# An antibody Fv against CzrA, mutation by mutation

The starting design is an antibody Fv modelled against the helices and loops of CzrA, an HTH-type transcriptional repressor from Actinomycetes.

Starting design: VH: QITLKESGPTLVKPTQTLTLTCSFSGFSLSTKGMGVGWIRQPPGKALEWLALIRWNDSKAHTTSLKTRLTISKDTSKNQVVLTMTNMDPVDTATYYCARGIFSRPRQVTFYDIWGQGTTVTVSS VL: ELVLTQPPSVSAAPGQKVTISCSGSSSDSDLLGVSWYQQLPGTAPKLLIYDNSKRPSGIPDRFSGSKSGTSATLGITGLQTGDEADYYCGTEDSLSNGTVFGGGTELTVL

Target: MTAARLTDEDAATYAGWFKALADPMRVRLLHLLAGELRPMTVGEITEHLPIGQSTVSHHLKTLAEVRFVLAERHGTSTRYEVNTACLDCFPAAVRAILGRP

Co-folded model of the target and the binder:
Amino acid sequence: MTAARLTDEDAATYAGWFKALADPMRVRLLHLLAGELRPMTVGEITEHLPIGQSTVSHHLKTLAEVRFVLAERHGTSTRYEVNTACLDCFPAAVRAILGRP
Amino acid sequence: QITLKESGPTLVKPTQTLTLTCSFSGFSLSTKGMGVGWIRQPPGKALEWLALIRWNDSKAHTTSLKTRLTISKDTSKNQVVLTMTNMDPVDTATYYCARGIFSRPRQVTFYDIWGQGTTVTVSS
Amino acid sequence: ELVLTQPPSVSAAPGQKVTISCSGSSSDSDLLGVSWYQQLPGTAPKLLIYDNSKRPSGIPDRFSGSKSGTSATLGITGLQTGDEADYYCGTEDSLSNGTVFGGGTELTVL
Repeated sequence: MTAARLTDEDAATYAGWFKALADPMRVRLLHLLAGELRPMTVGEITEHLPIGQSTVSHHLKTLAEVRFVLAERHGTSTRYEVNTACLDCFPAAVRAILGRP
Repeated sequence: QITLKESGPTLVKPTQTLTLTCSFSGFSLSTKGMGVGWIRQPPGKALEWLALIRWNDSKAHTTSLKTRLTISKDTSKNQVVLTMTNMDPVDTATYYCARGIFSRPRQVTFYDIWGQGTTVTVSS
Repeated sequence: ELVLTQPPSVSAAPGQKVTISCSGSSSDSDLLGVSWYQQLPGTAPKLLIYDNSKRPSGIPDRFSGSKSGTSATLGITGLQTGDEADYYCGTEDSLSNGTVFGGGTELTVL
């Protein structure tokens, strides 16, 4: 099978995705959201992690910038959930970088 | 050859529930990245996105109509069904179904193949 | 919520070039991948451009797309009378999975 050519724009996108997950706490945060059946507030997420609420909020912003999590406003609070449209994005990026198997 | 076709009633009365079926061929909704969306267009007006269902059963609905819309799929029949409750004359429009492709690098869905549309009139 | 604004109409003579803009309402986020659709009178929309600048098979290269931050542009060169149509941009809100279309632009070829 012929490998697809990797564009400069796609390479920059994928690098941003790897950078967003290059933190053990962000990996744990994403795992938490993936296991939940509902969107969660920063306060609810903080109850499950050994870090403060401002740090959780910063991590969520980082994950939202690459759309691994989505955010929705509910009155005065924001709720976060994993982007289920992109569950295969990270494996697909790796395959694209390696020219497919 | 990829095709999609809308079917359902062309005339409904106010307060009734509209059920539209999208029958498609040439692709499978079990393939990662695939989805089917519904878009409507009132006469002489802009396109309005309504809902999307993806291969993994993830669903999205326009916020303003979320409580009135239900979308479901039958992957074995290559069908997607949209249900819209409490119809009103302002819902008169041409309703399209379209194949949605999820672009993984850009993380957005675009609609590459559209059905011909079915016109639904809500009258009385 | 993201709103995409397009000019209501544009016009140009046959053989000329026209651009159609699509501006996002939020100054805090770049537009994601932008798509463009052509709707000829009495027909379903047709995809012209996806992922900001890519053309599907069968779309001639006189149709082009670009994106800069919070706005996007569709360019059409070598205008033909058959290009008279409504043109829509589309994308998703950066914080949701919902699609947003622009209000549409009517192109007249004089």

Numbering is sequential along each chain, and antibody residues are marked heavy or light. Every structure and outcome here comes from computation, and none is confirmed by experiment.

In CDR-H3, heavy F102 rests against target A85, C86 and C89, heavy R106 pairs with target E9 and D10, and heavy Q107 lies among target W17, R67 and C86. CDR-H2 meets target T84 and A85, while heavy K32 and R104 form salt bridges with target D88. The light chain gathers around target R67.

## Step 1: heavy F102Y + light S94R

What happens when heavy F102Y adds a hydroxyl in CDR-H3 and light S94R puts arginine in CDR-L3?

The pair gives a predicted gain and becomes the running best. The tyrosine keeps phenylalanine's contacts with target A85 and C86 but loses C89. The serine's backbone hydrogen bond to target R67 gives way to a glancing contact, and light N97 also loses its bond to that residue. These contacts do not explain the gain, and neither mutation can be credited alone.

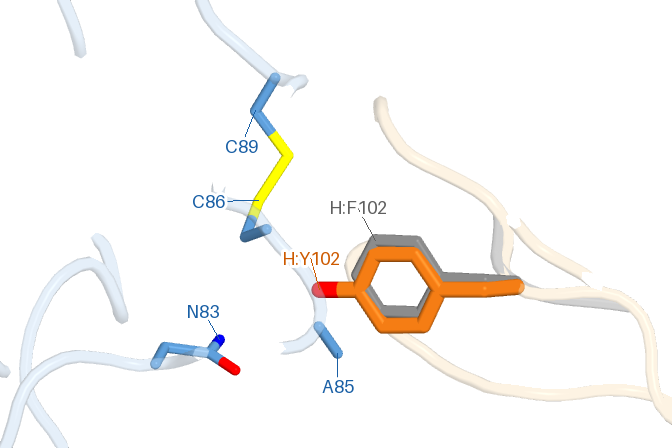
Heavy F102Y, with the old side chain gray, the new one orange, and target N83, A85, C86 and C89 blue. Dashes in these pictures mark polar contacts in a single prediction; some don't hold up in repeat predictions, and the text doesn't count them.

## Step 2: heavy Q107D

How does the design fare with heavy Q107D in CDR-H3?

It suffers a large predicted loss, so glutamine stays. Glutamine fits against target W17, R67 and C86 and hydrogen-bonds to the backbone of target V66 and R67, whereas the variant cannot be placed reliably. Aspartate is shorter, charged and without a side-chain hydrogen-bond donor, which probably outweighs any attraction to the target's arginine.

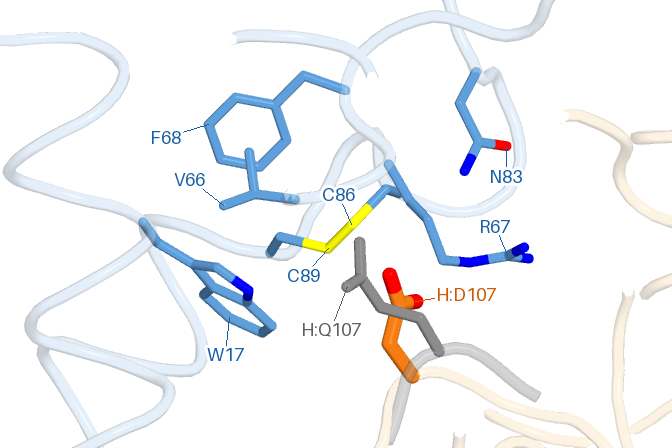
Heavy Q107D among target W17, V66, R67 and C86.

## Step 3: heavy Y102V + light E92Q

What follows from combining heavy Y102V in CDR-H3 with light E92Q in CDR-L3?

A large predicted loss follows, and both are dropped. In the running best, the tyrosine lies against target A85 and C86, and the glutamate forms a salt bridge with target R67. The variant's binding geometry is uncertain, and the missing ring, the missing charge or both could be responsible.

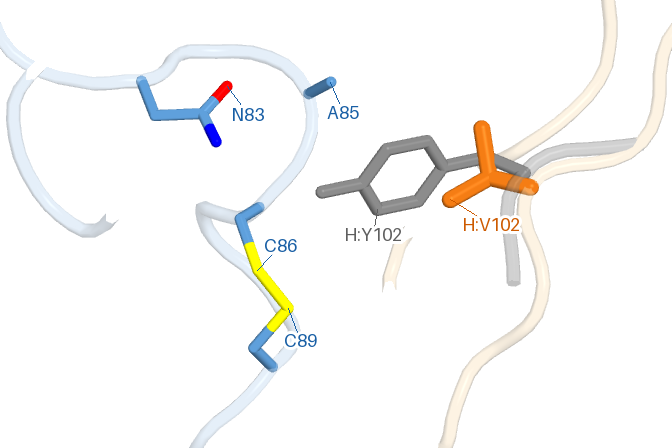
Heavy Y102V, laid onto the earlier pose, near target A85, C86 and C89.

## Step 4: heavy R54F

Does heavy R54F, trading a charge for a ring in CDR-H2, help or hurt?

It brings a predicted gain and is carried forward. Both side chains touch target A85, whose methyl group plausibly prefers a nonpolar neighbor. Elsewhere, heavy S58 settles against target T84, heavy framework residue K66 reaches target E72, and light N97 regains its hydrogen bond to target R67.

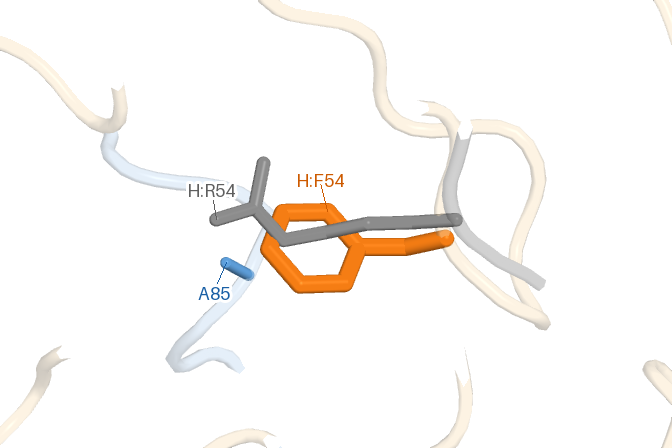
Heavy R54F beside target A85.

## Step 5: heavy Y102N

What does a small amide do in CDR-H3, as in heavy Y102N?

The predicted loss is large, and tyrosine is retained. Its ring covers target A85 and C86, while the asparagine variant has no dependable placement. Both residues can form hydrogen bonds, so the likelier deficit is the broad aromatic surface.

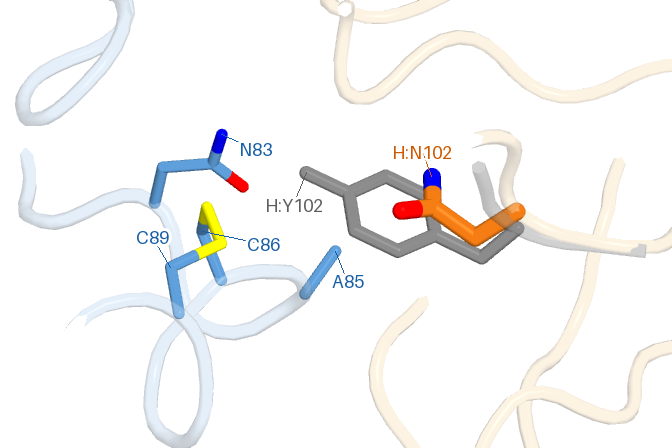
Heavy Y102N, laid onto the earlier pose, near target N83, A85 and C86.

## Step 6: heavy N56M + heavy Y102R

How do heavy N56M in CDR-H2 and heavy Y102R in CDR-H3 perform together?

They produce a large predicted loss, leaving the running best unchanged. Methionine lacks the amide with which asparagine can bond to the backbone of target T84, and arginine replaces the ring beside target A85 and C86 with a flexible, charged chain. The new complex is too uncertain to read, and the effects cannot be separated.

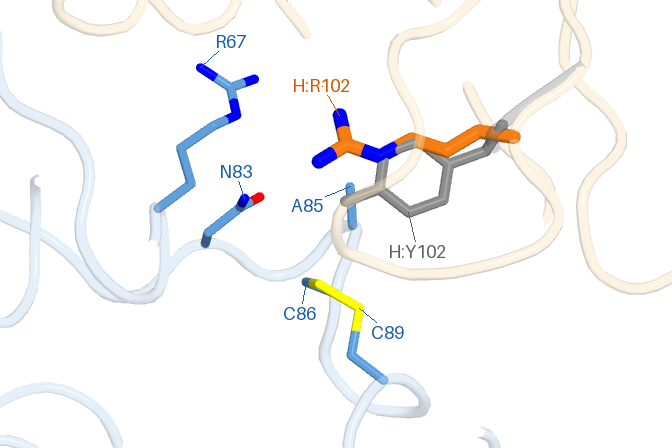
Heavy Y102R, laid onto the earlier pose, near target R67, A85 and C86.

## Step 7: light R94D

What comes of reversing a charge in CDR-L3 with light R94D?

The result is a large predicted loss, so arginine remains. In the running best it now lies along target E65 and R67, making a salt bridge with E65 and a hydrogen bond to its backbone. No trustworthy arrangement emerges for the variant, but aspartate would presumably fall short of that backbone and repel the glutamate.

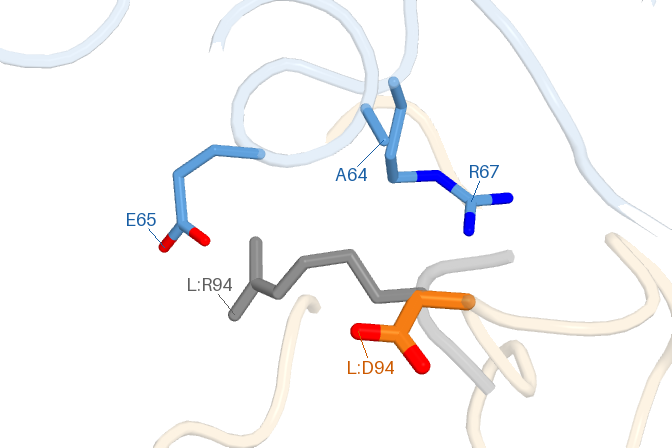
Light R94D, laid onto the earlier pose, near target A64, E65 and R67.

## Step 8: heavy Q107L

How does CDR-H3 respond to the nonpolar side chain of heavy Q107L?

There is a predicted loss, and the mutation is set aside. Leucine keeps the contacts with target W17, R67 and C86 but loses glutamine's hydrogen bonds to target W17 and the V66 backbone. Heavy Y102 also slips off target C86, and light R94 no longer leans on target R67. Filling the space seems to do part of the job, which would explain why leucine costs less than aspartate.

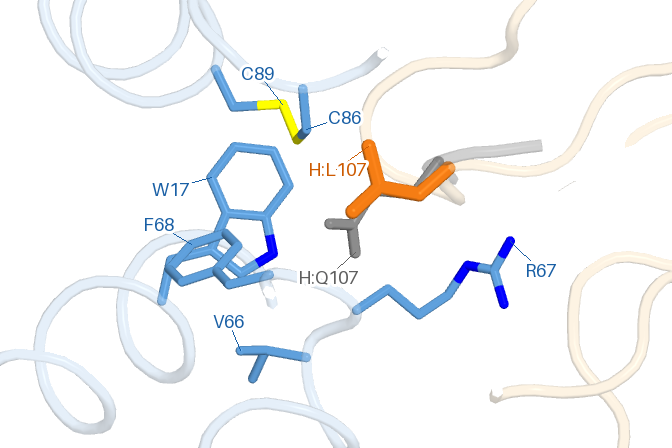
Heavy Q107L among target W17, V66, R67 and C86.

## Step 9: light S96H

What is the effect of a larger polar residue in CDR-L3, light S96H?

A predicted gain makes this the running best. The backbone hydrogen bond to target R67 survives, and histidine adds one to the backbone of target A71. Its longer reach probably lets it engage a strand that serine misses.

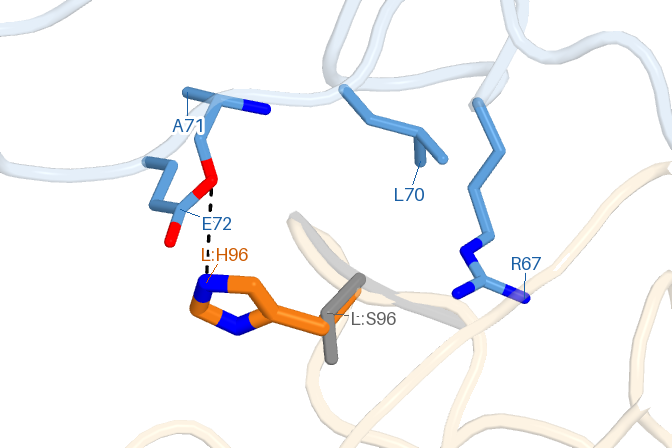
Light S96H near target R67, L70, A71 and E72.

## Step 10: heavy Y102V

What does heavy Y102V do in CDR-H3 on its own?

It causes a large predicted loss and is not kept. Without the tyrosine against target A85 and C86, the Fv has no well-defined position, perhaps because valine is too short to cover that surface. This mutation could account for step 3, leaving the effect of light E92Q unknown.

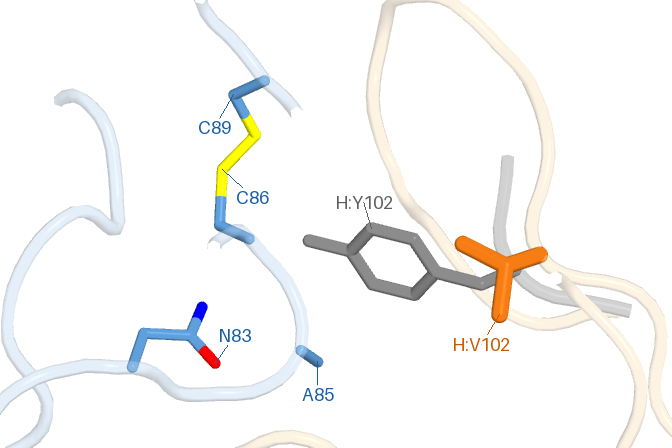
Heavy Y102V near target N83, A85, C86 and C89.

## Step 11: light N97D

How much changes when light N97D turns an amide into an acid in CDR-L3?

The design takes a large predicted loss, and asparagine stays. It hydrogen-bonds to target R67 and N83, while the variant's contacts cannot be assigned with confidence. Aspartate has nearly the same shape, which points to the lost donor or the added charge as the cause.

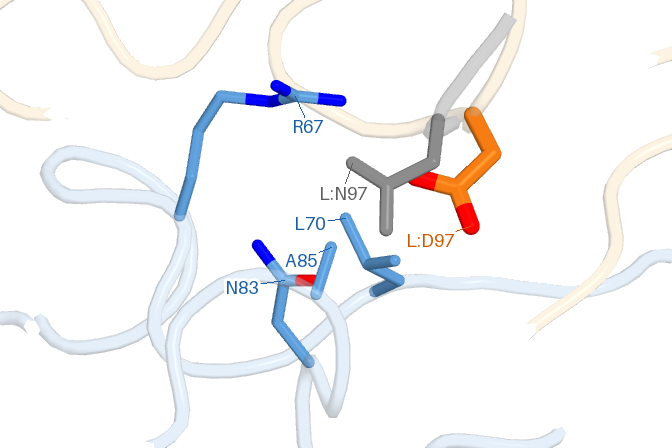
Light N97D near target R67, L70 and N83.

## Step 12: heavy R104F

Is the design better or worse with heavy R104F in CDR-H3?

It shows a predicted gain and becomes the running best. Arginine forms a salt bridge with target D88 and touches target C89 and A92, but sits near the positive target R95. Phenylalanine lies against target D88, C89 and A92, and nonpolar contact without repulsion may outweigh the salt bridge. Heavy P105 also gains contact with target Y14, although heavy Y102 leaves target C86 and heavy Q107 loses its hydrogen bond to target W17.

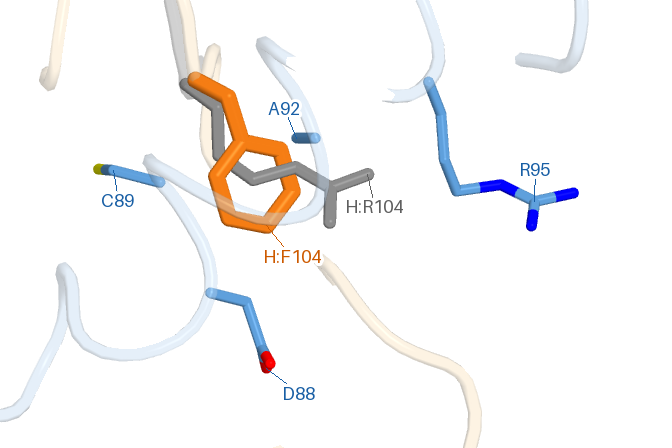
Heavy R104F near target D88, C89, A92 and R95.

## Step 13: heavy R106D

Where does a charge reversal in CDR-H3, heavy R106D, lead?

It leads to a large predicted loss and is discarded. Arginine forms salt bridges with target E9 and D10 and a hydrogen bond to target T13. Aspartate holds no lasting contact, probably because this acidic stretch of helix repels it. New contacts from heavy S58, T63 and P105 to target A85, E72 and W17, respectively, do not compensate.

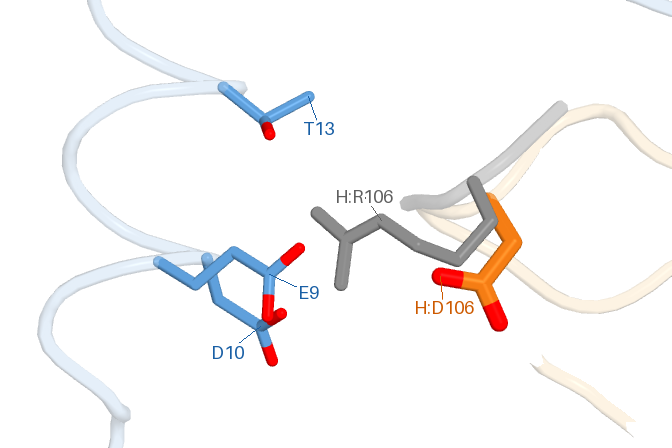
Heavy R106D near target E9, D10 and T13.

## Step 14: heavy N56Q + heavy Y102R

What if heavy N56Q in CDR-H2 accompanies heavy Y102R in CDR-H3?

The predicted loss is large, and neither is carried forward. Glutamine preserves the hydrogen bond to the target T84 backbone. Arginine still touches target A85 but brings its charge close to target R67. Heavy F104 trades target D88 for Y14, W17 and A93, while heavy R106 loses its packing against target E9 and its salt bridge with D10. Repulsion at heavy position 102 is a plausible cause, though neither mutation is tested alone.

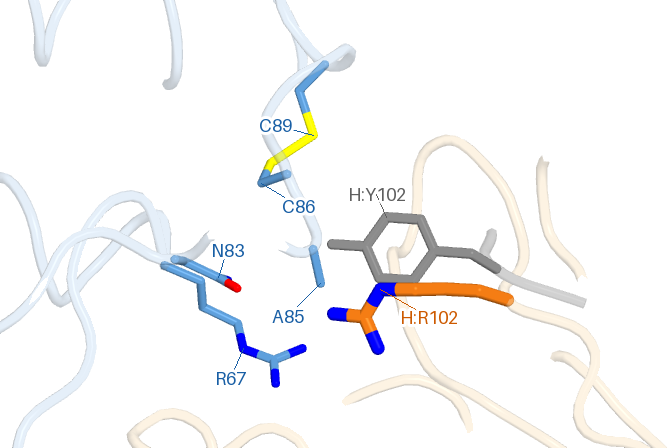
Heavy Y102R near target R67, A85 and C86.

## Step 15: light R94I

How does a branched, nonpolar residue fare in CDR-L3, as light R94I?

A large predicted loss keeps arginine in place. Isoleucine retains the contacts with target E65 and R67 but lacks the hydrogen bond to the E65 backbone. Taken with the aspartate result, this suggests that the position benefits from a long, positive hydrogen-bond donor.

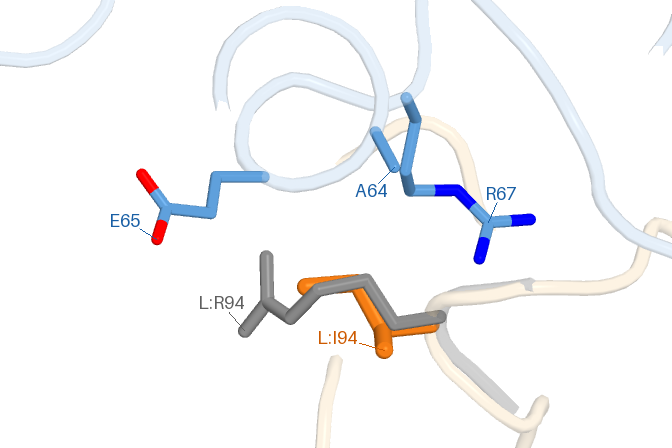
Light R94I near target A64, E65 and R67.

## Step 16: heavy F54M

What happens when heavy F54M swaps a ring for a flexible chain in CDR-H2?

The prediction is essentially unchanged, and the running best keeps phenylalanine. Both residues rest against target A85. Their nonpolar character, which arginine lacks, appears to matter more than the ring.

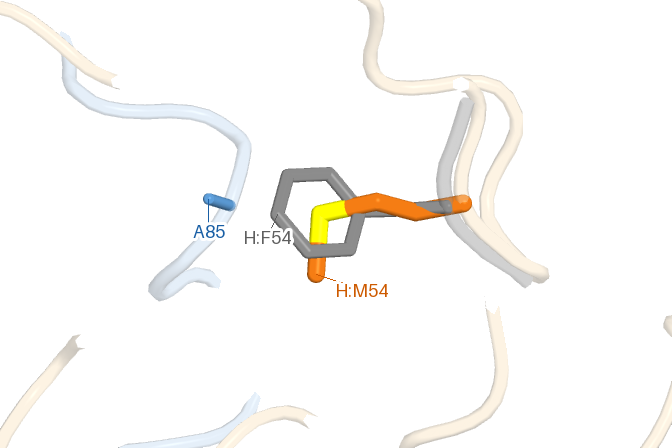
Heavy F54M beside target A85.

## Step 17: heavy P105N

Does heavy P105N, a polar replacement in CDR-H3, help or hurt?

It gives a predicted loss, so proline is kept. Proline touches target D10 and Y14, whereas asparagine hydrogen-bonds to both, and heavy Y102 regains target C86. The contacts do not explain the loss, but proline's rigid ring may help hold the loop in shape.

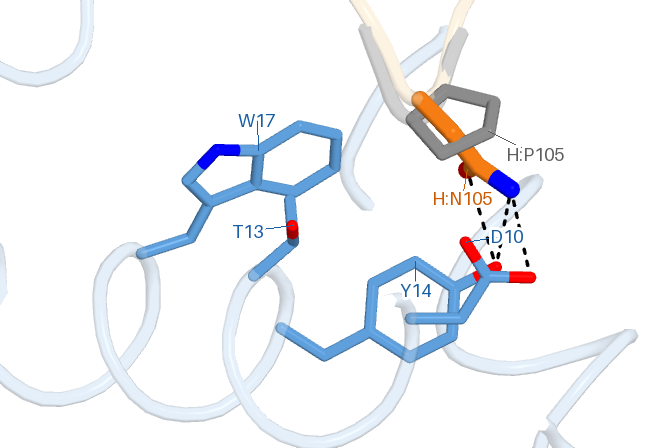
Heavy P105N near target D10, T13, Y14 and W17.

## Step 18: light L32P

What does light L32P do in CDR-L1?

The outcome is a predicted loss, and leucine remains. Leucine lies against target R67, while proline makes no consistent contact. Light R94 also loses its packing against target R67 and its hydrogen bond to the target E65 backbone, so leucine may support its neighbors as well.

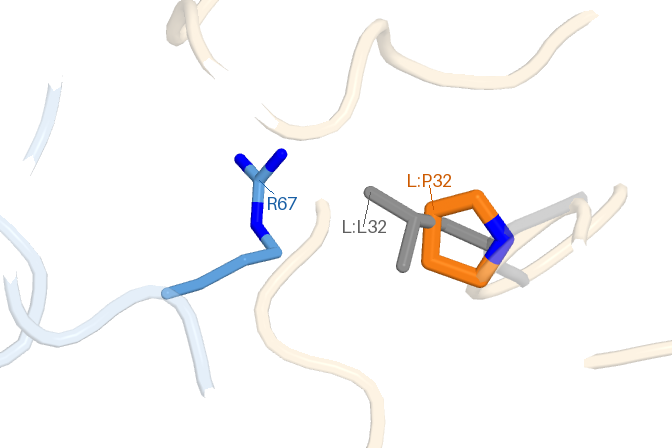
Light L32P near target R67.

## The overall best design

The best design is the one from step 12, carrying heavy R54F + F102Y + R104F and light S94R + S96H. It shows a large predicted gain over the start, and its interface is modelled with confidence.

Final design: VH: QITLKESGPTLVKPTQTLTLTCSFSGFSLSTKGMGVGWIRQPPGKALEWLALIFWNDSKAHTTSLKTRLTISKDTSKNQVVLTMTNMDPVDTATYYCARGIYSFPRQVTFYDIWGQGTTVTVSS VL: ELVLTQPPSVSAAPGQKVTISCSGSSSDSDLLGVSWYQQLPGTAPKLLIYDNSKRPSGIPDRFSGSKSGTSATLGITGLQTGDEADYYCGTEDRLHNGTVFGGGTELTVL

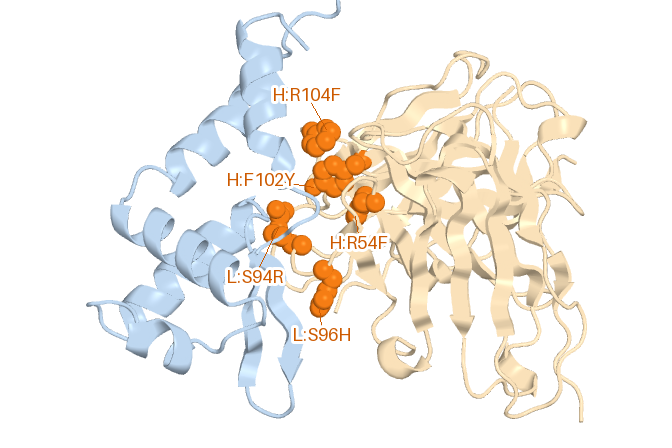
The whole final complex, with the target pale blue, the binder pale orange and the side chains that differ from the start as orange spheres.

## What CzrA wants from a binder

The predictions favor nonpolar side chains along target A85 to A92: an aromatic ring at heavy 102, phenylalanine at heavy 104, and phenylalanine or methionine at heavy 54. Further along CDR-H3, they favor proline at heavy 105, arginine at heavy 106 facing target E9 and D10, and glutamine at heavy 107, which both fills space and bonds to the target backbone.

Around target R67, they favor leucine at light 32 and side chains able to donate hydrogen bonds: arginine at light 94, histidine at light 96 and asparagine at light 97. Light E92 and heavy N56 also make modelled polar contacts, but their separate worth is untested.

The predictions argue against small side chains at heavy 102, and probably against arginine there too. They also disfavor nonpolar replacements that give up hydrogen bonds at heavy 107 or light 94. Aspartate brings a large predicted loss at heavy 106 and 107 and at light 94 and 97, so a nearby target arginine is not reason enough to add an acid.